# Side-chain replacements in a nanobody against a ClbS/DfsB family protein

The target was a ClbS/DfsB family four-helix bundle protein from Bacteria candidate phyla.

Target sequence: MGAGSNHTPDDGGTMGAKQDLLQQAEQEYDGLKAAIKGLDEAQMSQVWLGSWGVREILAHITGWHHEMIPALERLGRGEAAYPDGAYDDFDSWNARFVEVRKGRAPGDILRELDASHRALLSAASRLPDEHFAEGKSASGLVDGVAAGHYREHAEQIRQWRHR

Starting nanobody, numbered sequentially along the chain: EVQLVESGGGVVQPGGSLRLSCAASGFDLIFYDMYWYRQAAGIERELIATIGRMGISIYVDSVKGRFTISRDNSENTMYLQMNSLRAEDTGLYYCARDRERNYDKKYWGQGTLVTVSS

In silico complex, binder last:
């Protein structure tokens, strides 16, 4: 039986950890959107991070959202999020997410990202709070494909733009 | 409990190679940015390599082409392959992970010593 009460987020307990992480994911998403604000299509297509540019960054984030929404749903059913070894070759997964979106306009990729961000956070919000203790699977998943992931790439994009 | 344990340090001649390991426990390392730092005597720790969560490996210029960061997700272990070692690579090597909700802080390992000398 889950607790329905509101708690302050400052104690670090199970009751506040989910809301803190989801709020941080929204804040970091806003930061990612701000980092790309004002870029035109040529700039979003420019390669500057290995073989990637902004387009590829957005594409692989979107791909991970779609991959992890079912994982969060499996956790909600009391199942493992994914089999052992499923993501051992994450470069191959990233390449697949980018390849599937090859040739799409950056604006279309961004629209898909907006939708997948909302869907991921919605899936996470439906999980009971207990899944969000530090180090638990849902906490790591949401940080890994949302909050922390957005922060990482927003910083990279900001650095690139101020060169 | 989040723990990081480095190993693989040692004494090697210039031009030699070492492979460092960072065994992680208490979390699945693929969902976190992971870092290698090094610290020479008398200076602050410096970031040398990052393997981003779900993303790209990044290196500082002084190690590009010589060092390779990687991970084995089935063993929950990150590695640093160091080739063409130079005297200036001498130092204490740390692995690190970001903290959720407090990205200004990290979990750190205890370090493993690399000495490059004739």
């Amino acid at each position: 039986m889950g607790a329905g009460s509101n708690h302050t987020p400052d104690d670090g307990g199970t009751m506040g950890a989910k809301q803190d992480l989801l709020q941080q994911a929204e804040q970091e998403y806003d930061g990612l959107k701000a980092a790309i604000k004002g870029l035109d299509e040529a700039q979003m297509s420019q390669v500057w991070l290995g073989s990637w540019g902004v387009r590829e960054i957005l594409a692989h984030i979107t791909g991970w959202h779609h991959e992890m929404i079912p994982a969060l749903e499996r956790l909600g059913r009391g199942e493992a999020a994914y089999p052992d070894g499923a993501y051992d070759d994450f470069d191959s997964w990233n390449a697949r997410f980018v390849e599937v979106r090859k040739g799409r306009a950056p604006g279309d990729i961004l629209r898909e990202l907006d939708a997948s961000h909302r869907a991921l956070l919605s899936a996470a919000s439906r999980l009971p709070d207990e899944h969000f203790a530090e180090g638990k699977s849902a906490s790591g998943l949401v940080d890994g494909v949302a909050a922390g992931h957005y922060r990482e790439h927003a910083e990279q994009i900001r650095q690139w733009r101020h060169r | 409990e989040v723990q990081l344990v480095e190993s693989g340090g040692g004494v090697v001649q210039p031009g030699g190679s070492l492979r460092l390991s960072c065994a992680a426990s208490g979390f699945d390392l693929i969902f976190y940015d992971m870092y290698w730092y090094r610290q020479a005597a008398g200076i602050e720790r410096e970031l040398i390599a990052t393997i981003g969560r779900m993303g790209i490996s990044i290196y500082v210029d002084s190690v590009k082409g010589r060092f390779t960061i990687s991970r084995d997700n089935s063993e929950n272990t990150m590695y640093l392959q160091m080739n063409s070692l130079r005297a200036e690579d001498t130092g204490l090597y740390y692995c690190a992970r970001d903290r959720e909700r407090n990205y200004d802080k990290k979990y750190w390992g205890q370090g493993t010593l690399v000495t490059v000398s004739s």

All structures and binding effects described here were predicted by computation, and none was measured.

## Step 1: F31E

Replacing Phe31 in the binder's CDR1 with glutamate gave weaker predicted binding. An aromatic ring became a negative charge, but neither sequence could be placed reliably on the target, so no contact explained the result. The starting design remained the incumbent.

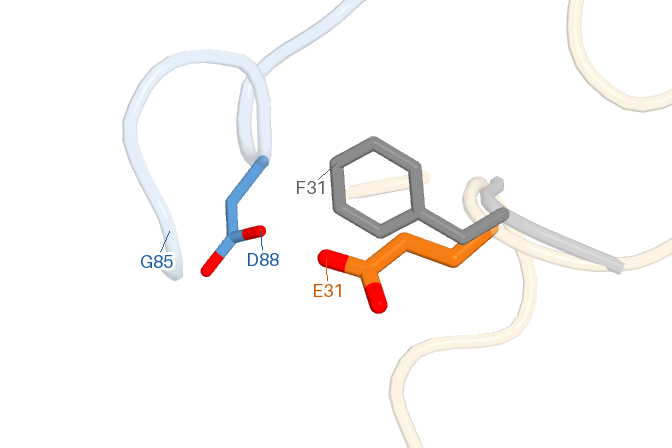
F31E near target Gly85 and Asp88 (blue), with the old side chain in gray, the new one in orange and the old binder laid onto the new pose. Each close-up shows one of several predicted models, with close polar atoms joined by dashes; the discussion ignores those that don't recur across predictions.

## Step 2: R53H

Predicted affinity was lower with histidine in place of the binder's CDR2 Arg53. The replacement shortened the side chain and removed most of its charge, but with both poses uncertain, the loss could not be traced to an interaction. Arginine was kept.

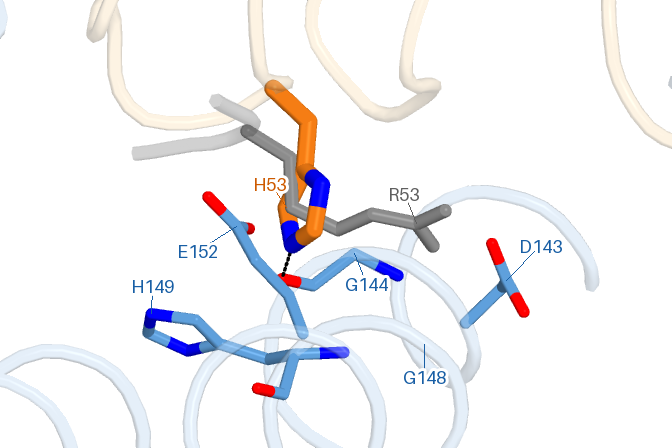
R53H with target Asp143, Gly144, His149 and Glu152.

## Step 3: Y32F, G52L and E100I

Together, Y32F in CDR1, G52L in CDR2 and E100I in CDR3 made predicted binding much stronger. A well-defined pose emerged, in which binder Phe32 lay against target Gly140, binder Leu52 against target Glu152, and binder Ile100 against target Ser139 and Asp143. Each replacement made its position more hydrophobic, which may have suited these helical surfaces, although their contributions could not be separated. All three were carried forward.

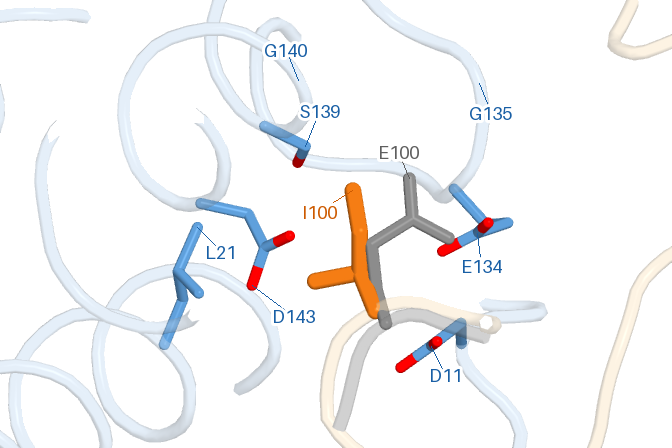
E100I with target Leu21, Ser139, Gly140 and Asp143.

## Step 4: Y103H

Y103H in CDR3 left predicted affinity essentially unchanged. The tyrosine had hydrogen-bonded to target Asp143 and the Gly148 backbone while resting against Arg151. Histidine kept the packing and hydrogen-bonded to Arg151 instead, and binder Arg101 gained a salt bridge with target Asp20. One polar ring apparently served about as well as the other, and the incumbent retained Tyr103.

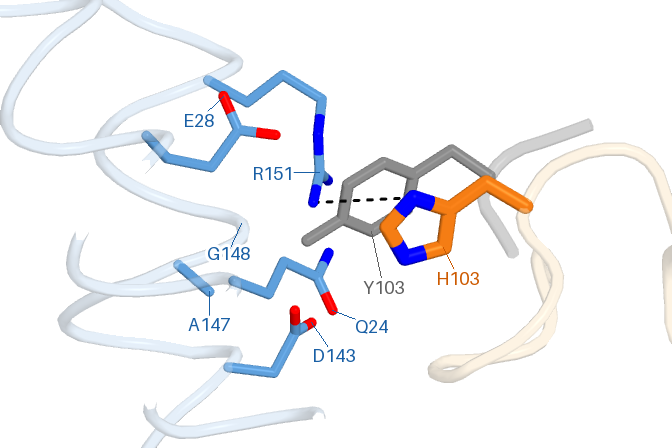
Y103H with target Asp143, Gly148 and Arg151.

## Step 5: I56R

With I56R in CDR2, predicted binding was weaker. Isoleucine had packed against Leu49 in a target loop, whereas arginine only grazed target Asp91. Binder Phe31 also lost contact with target Trp64. The loss of nonpolar packing probably outweighed a new salt bridge between binder Arg53 and target Asp143. The replacement was discarded.

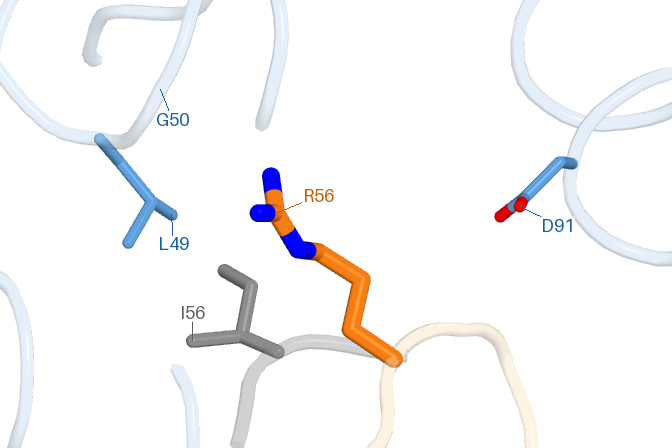
I56R with target Leu49, Gly50 and Asp91.

## Step 6: M54N

M54N in CDR2 lowered predicted affinity sharply. Methionine had lain against target Leu49 and Trp52, and with asparagine the binder no longer had a reliable pose. A short, polar amide was presumably a poor substitute for a flexible, nonpolar chain beside these hydrophobic residues. Met54 stayed in the incumbent.

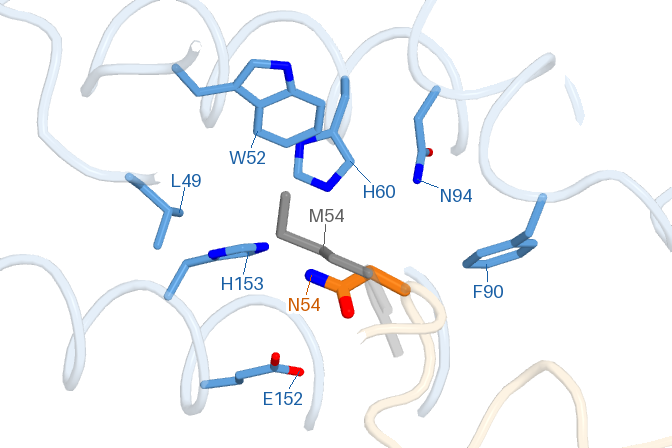
M54N with target Leu49, Trp52, Phe90 and Asn94.

## Step 7: F31M

Predicted binding weakened when the binder's CDR1 Phe31 became methionine. The ring had occupied a patch formed by target Trp64, Met68, Tyr82, Gly144 and Val145, while the variant could not be positioned with confidence. Since glutamate had also fared worse here, in the starting design, the aromatic shape may have mattered as well as hydrophobicity. Phenylalanine was retained.

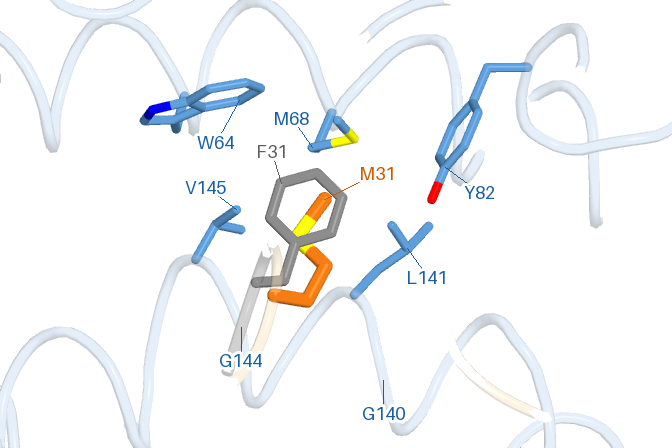
F31M with target Trp64, Met68, Tyr82 and Val145.

## Step 8: Y103E

Glutamate in place of the binder's CDR3 Tyr103 gave much weaker predicted binding. The incumbent's tyrosine had engaged target Asp143, Gly148 and Arg151, but the variant's placement was uncertain. Given that histidine had been tolerated, plausible causes were the loss of a ring and the arrival of a negative charge near target Asp143. The incumbent stood.

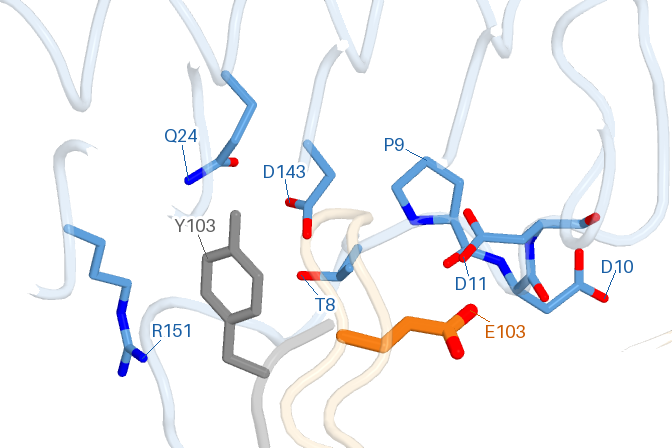
Y103E, with the variant laid onto the earlier design's pose, near target Pro9, Gln24, Asp143 and Arg151.

## Step 9: D33A

D33A in CDR1 raised predicted affinity. Aspartate had sat close to the like-charged target Glu152, which alanine touched only lightly, so relief of repulsion was a likely explanation. The pose also shifted. Binder Phe31 exchanged contacts with target Trp64 and Val145 for Gly140 and Leu141, and binder Ile30 took over from Asp28 against target Tyr82. This variant became the incumbent.

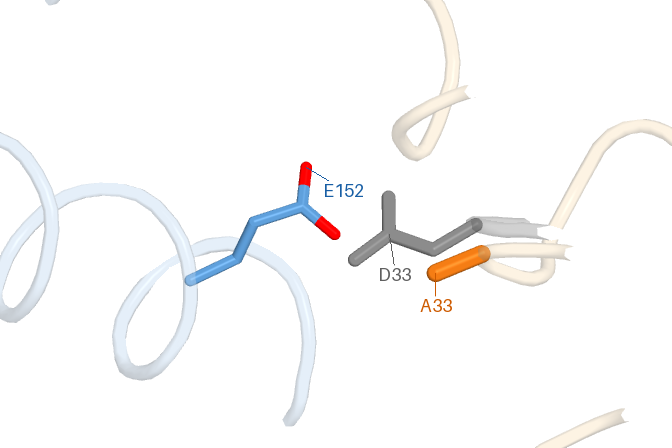
D33A with target Glu152.

## Step 10: N102L

Predicted binding was stronger after N102L in CDR3. Asparagine had made only a glancing contact with target Thr8. Leucine packed against target Gln24 and Arg151, and its backbone hydrogen-bonded to Gln24. The aliphatic stems of these polar residues probably offered a useful surface for a nonpolar side chain, enough to offset the loss of the salt bridge between binder Arg101 and target Asp20. Leu102 was carried forward.

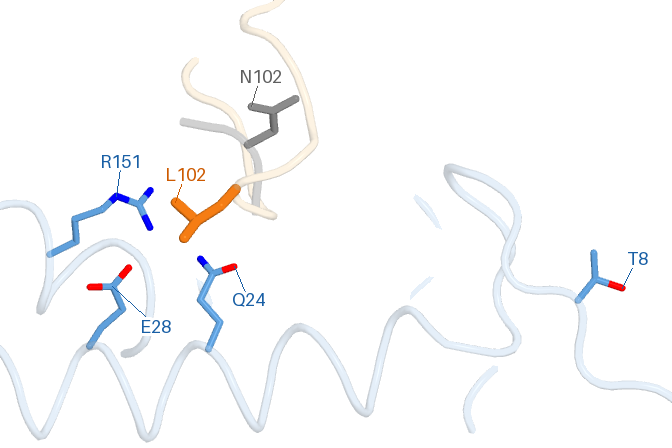
N102L with target Thr8, Gln24, Glu28 and Arg151.

## Step 11: F32H

Changing the binder's CDR1 Phe32 to histidine gave higher predicted affinity. Phenylalanine had rested on target Gly140, whereas histidine only brushed Gly140 and Asp143. Binder Phe27 gained contact with target Gly135, while binder Ile30 and Ile56 parted from target Tyr82 and Trp52, respectively. These contacts did not readily explain the gain, although a smaller, polar ring may have been easier to accommodate near the aspartate. His32 joined the incumbent.

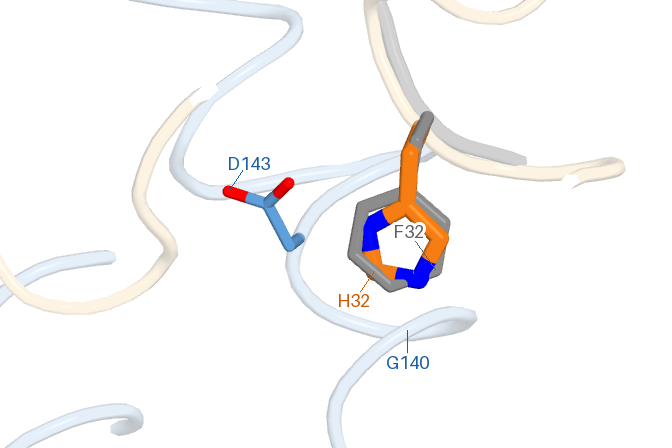
F32H with target Gly140 and Asp143.

## Step 12: I100V

I100V in CDR3 made no appreciable difference to predicted binding. Valine preserved the packing against target Leu21 and Asp143 and the backbone hydrogen bond to target Gln24, losing only the contact with Ser139. Isoleucine's extra carbon therefore appeared dispensable, but the incumbent kept Ile100.

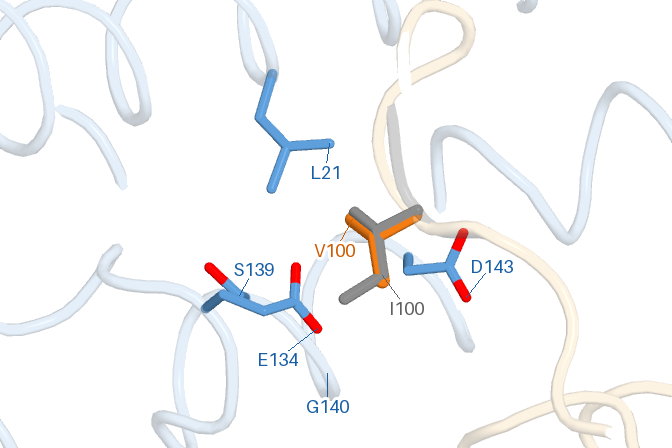
I100V with target Leu21, Ser139 and Asp143.

## Step 13: M54F, R99E and R101G

The combination of M54F in CDR2 with R99E and R101G in CDR3 lowered predicted affinity. By this stage binder Met54 lay among target Trp64, Phe90, Gly144, Val145 and His149, with a backbone hydrogen bond to Asn94, and phenylalanine reproduced those contacts.

Binder Arg99 had lightly touched target Asp143 and Arg151, whereas glutamate found no consistent partner. Binder Arg101 had packed against target Ala17 and formed a salt bridge with Glu134, while glycine merely grazed target Gln24. The lost bridge was a plausible cause, but the pose shifted and no replacement was tested alone. None was kept.

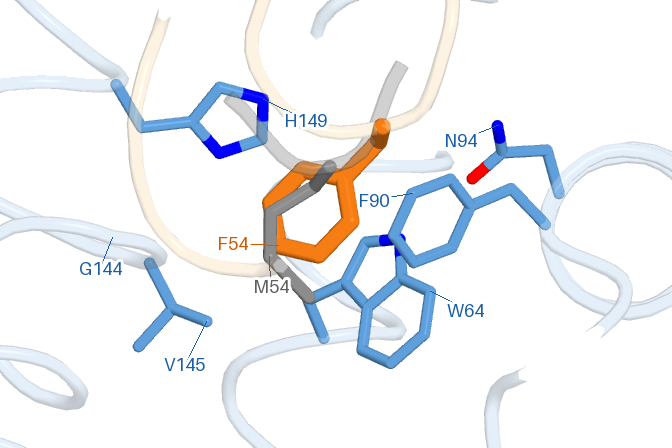
M54F with target Trp64, Phe90, Val145 and His149.

## Step 14: R101K

R101K in CDR3 made predicted binding much weaker. Lysine retained the positive charge and the contact with target Ala17, but not the salt bridge with Glu134. Binder Asp98 also lost its bridge to target Arg151, and binder Ile100 its packing against target Leu21. Arginine's longer reach and broad guanidinium group may have helped hold the whole loop in place. The incumbent was unchanged.

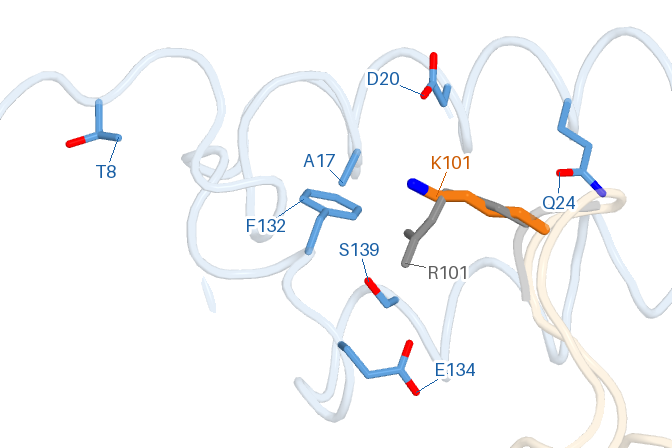
R101K with target Ala17, Asp20, Gln24 and Glu134.

## Step 15: L52D

Predicted affinity was far lower with L52D in CDR2. Leucine had packed against target Glu152, and aspartate put a negative charge beside that same residue. A new hydrogen bond to target Gln156 apparently could not offset the repulsion. The pose shifted, and binder Val2, Phe27 and Phe31 lost contact with target Glu134, Gly135 and Met68, respectively. Leucine was retained.

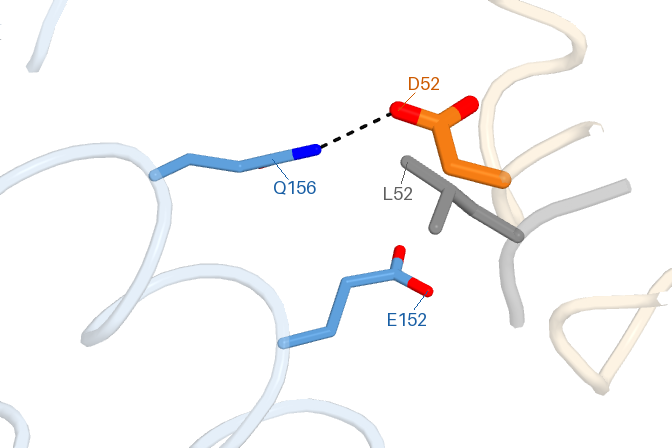
L52D with target Glu152 and Gln156.

## The final design

The best design was the incumbent from step 11, which differed from the start by Y32H, D33A, G52L, E100I and N102L. Its predicted binding was much stronger than that of the starting nanobody, and its interface was modelled with confidence.

Final sequence: EVQLVESGGGVVQPGGSLRLSCAASGFDLIFHAMYWYRQAAGIERELIATILRMGISIYVDSVKGRFTISRDNSENTMYLQMNSLRAEDTGLYYCARDRIRLYDKKYWGQGTLVTVSS

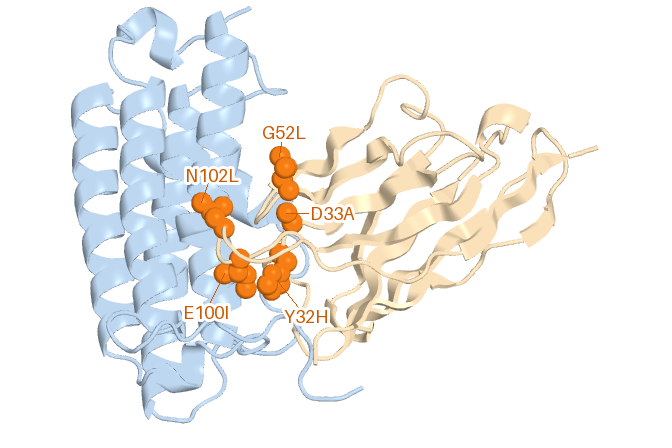
The final complex, with the target in pale blue, the binder in pale orange and the side chains that differ from the start as orange spheres.

## What the predictions favored

In CDR1 and CDR2, the predictions favored substantial nonpolar side chains against the target's hydrophobic surface. Binder Phe31 placed an aromatic ring against target Met68, Tyr82 and Leu141, and binder Met54 lay among target Trp64, Phe90 and Val145. Around target Glu152, uncharged residues were preferred to aspartate: leucine at binder position 52 and alanine at 33. Binder Arg53 supplied complementary charge, bridging target Asp143 and Glu152. Histidine was preferred to phenylalanine at binder position 32, for unclear reasons.

In CDR3, the favored residues were isoleucine or valine at 100, against target Leu21, and leucine at 102, against target Gln24 and Arg151. Binder position 101 favored arginine, paired with target Glu134, and position 103 accepted tyrosine or histidine when tested. Binder Arg97 and Asp98 added salt bridges to target Glu134 and Arg151, respectively, but were never varied.

The predictions disfavored acidic side chains at binder positions 31, 33, 52 and 103, methionine at 31, a short amide at 54 and arginine at 56. Preserving charge alone was also insufficient, since lysine did not stand in for the binder's Arg101.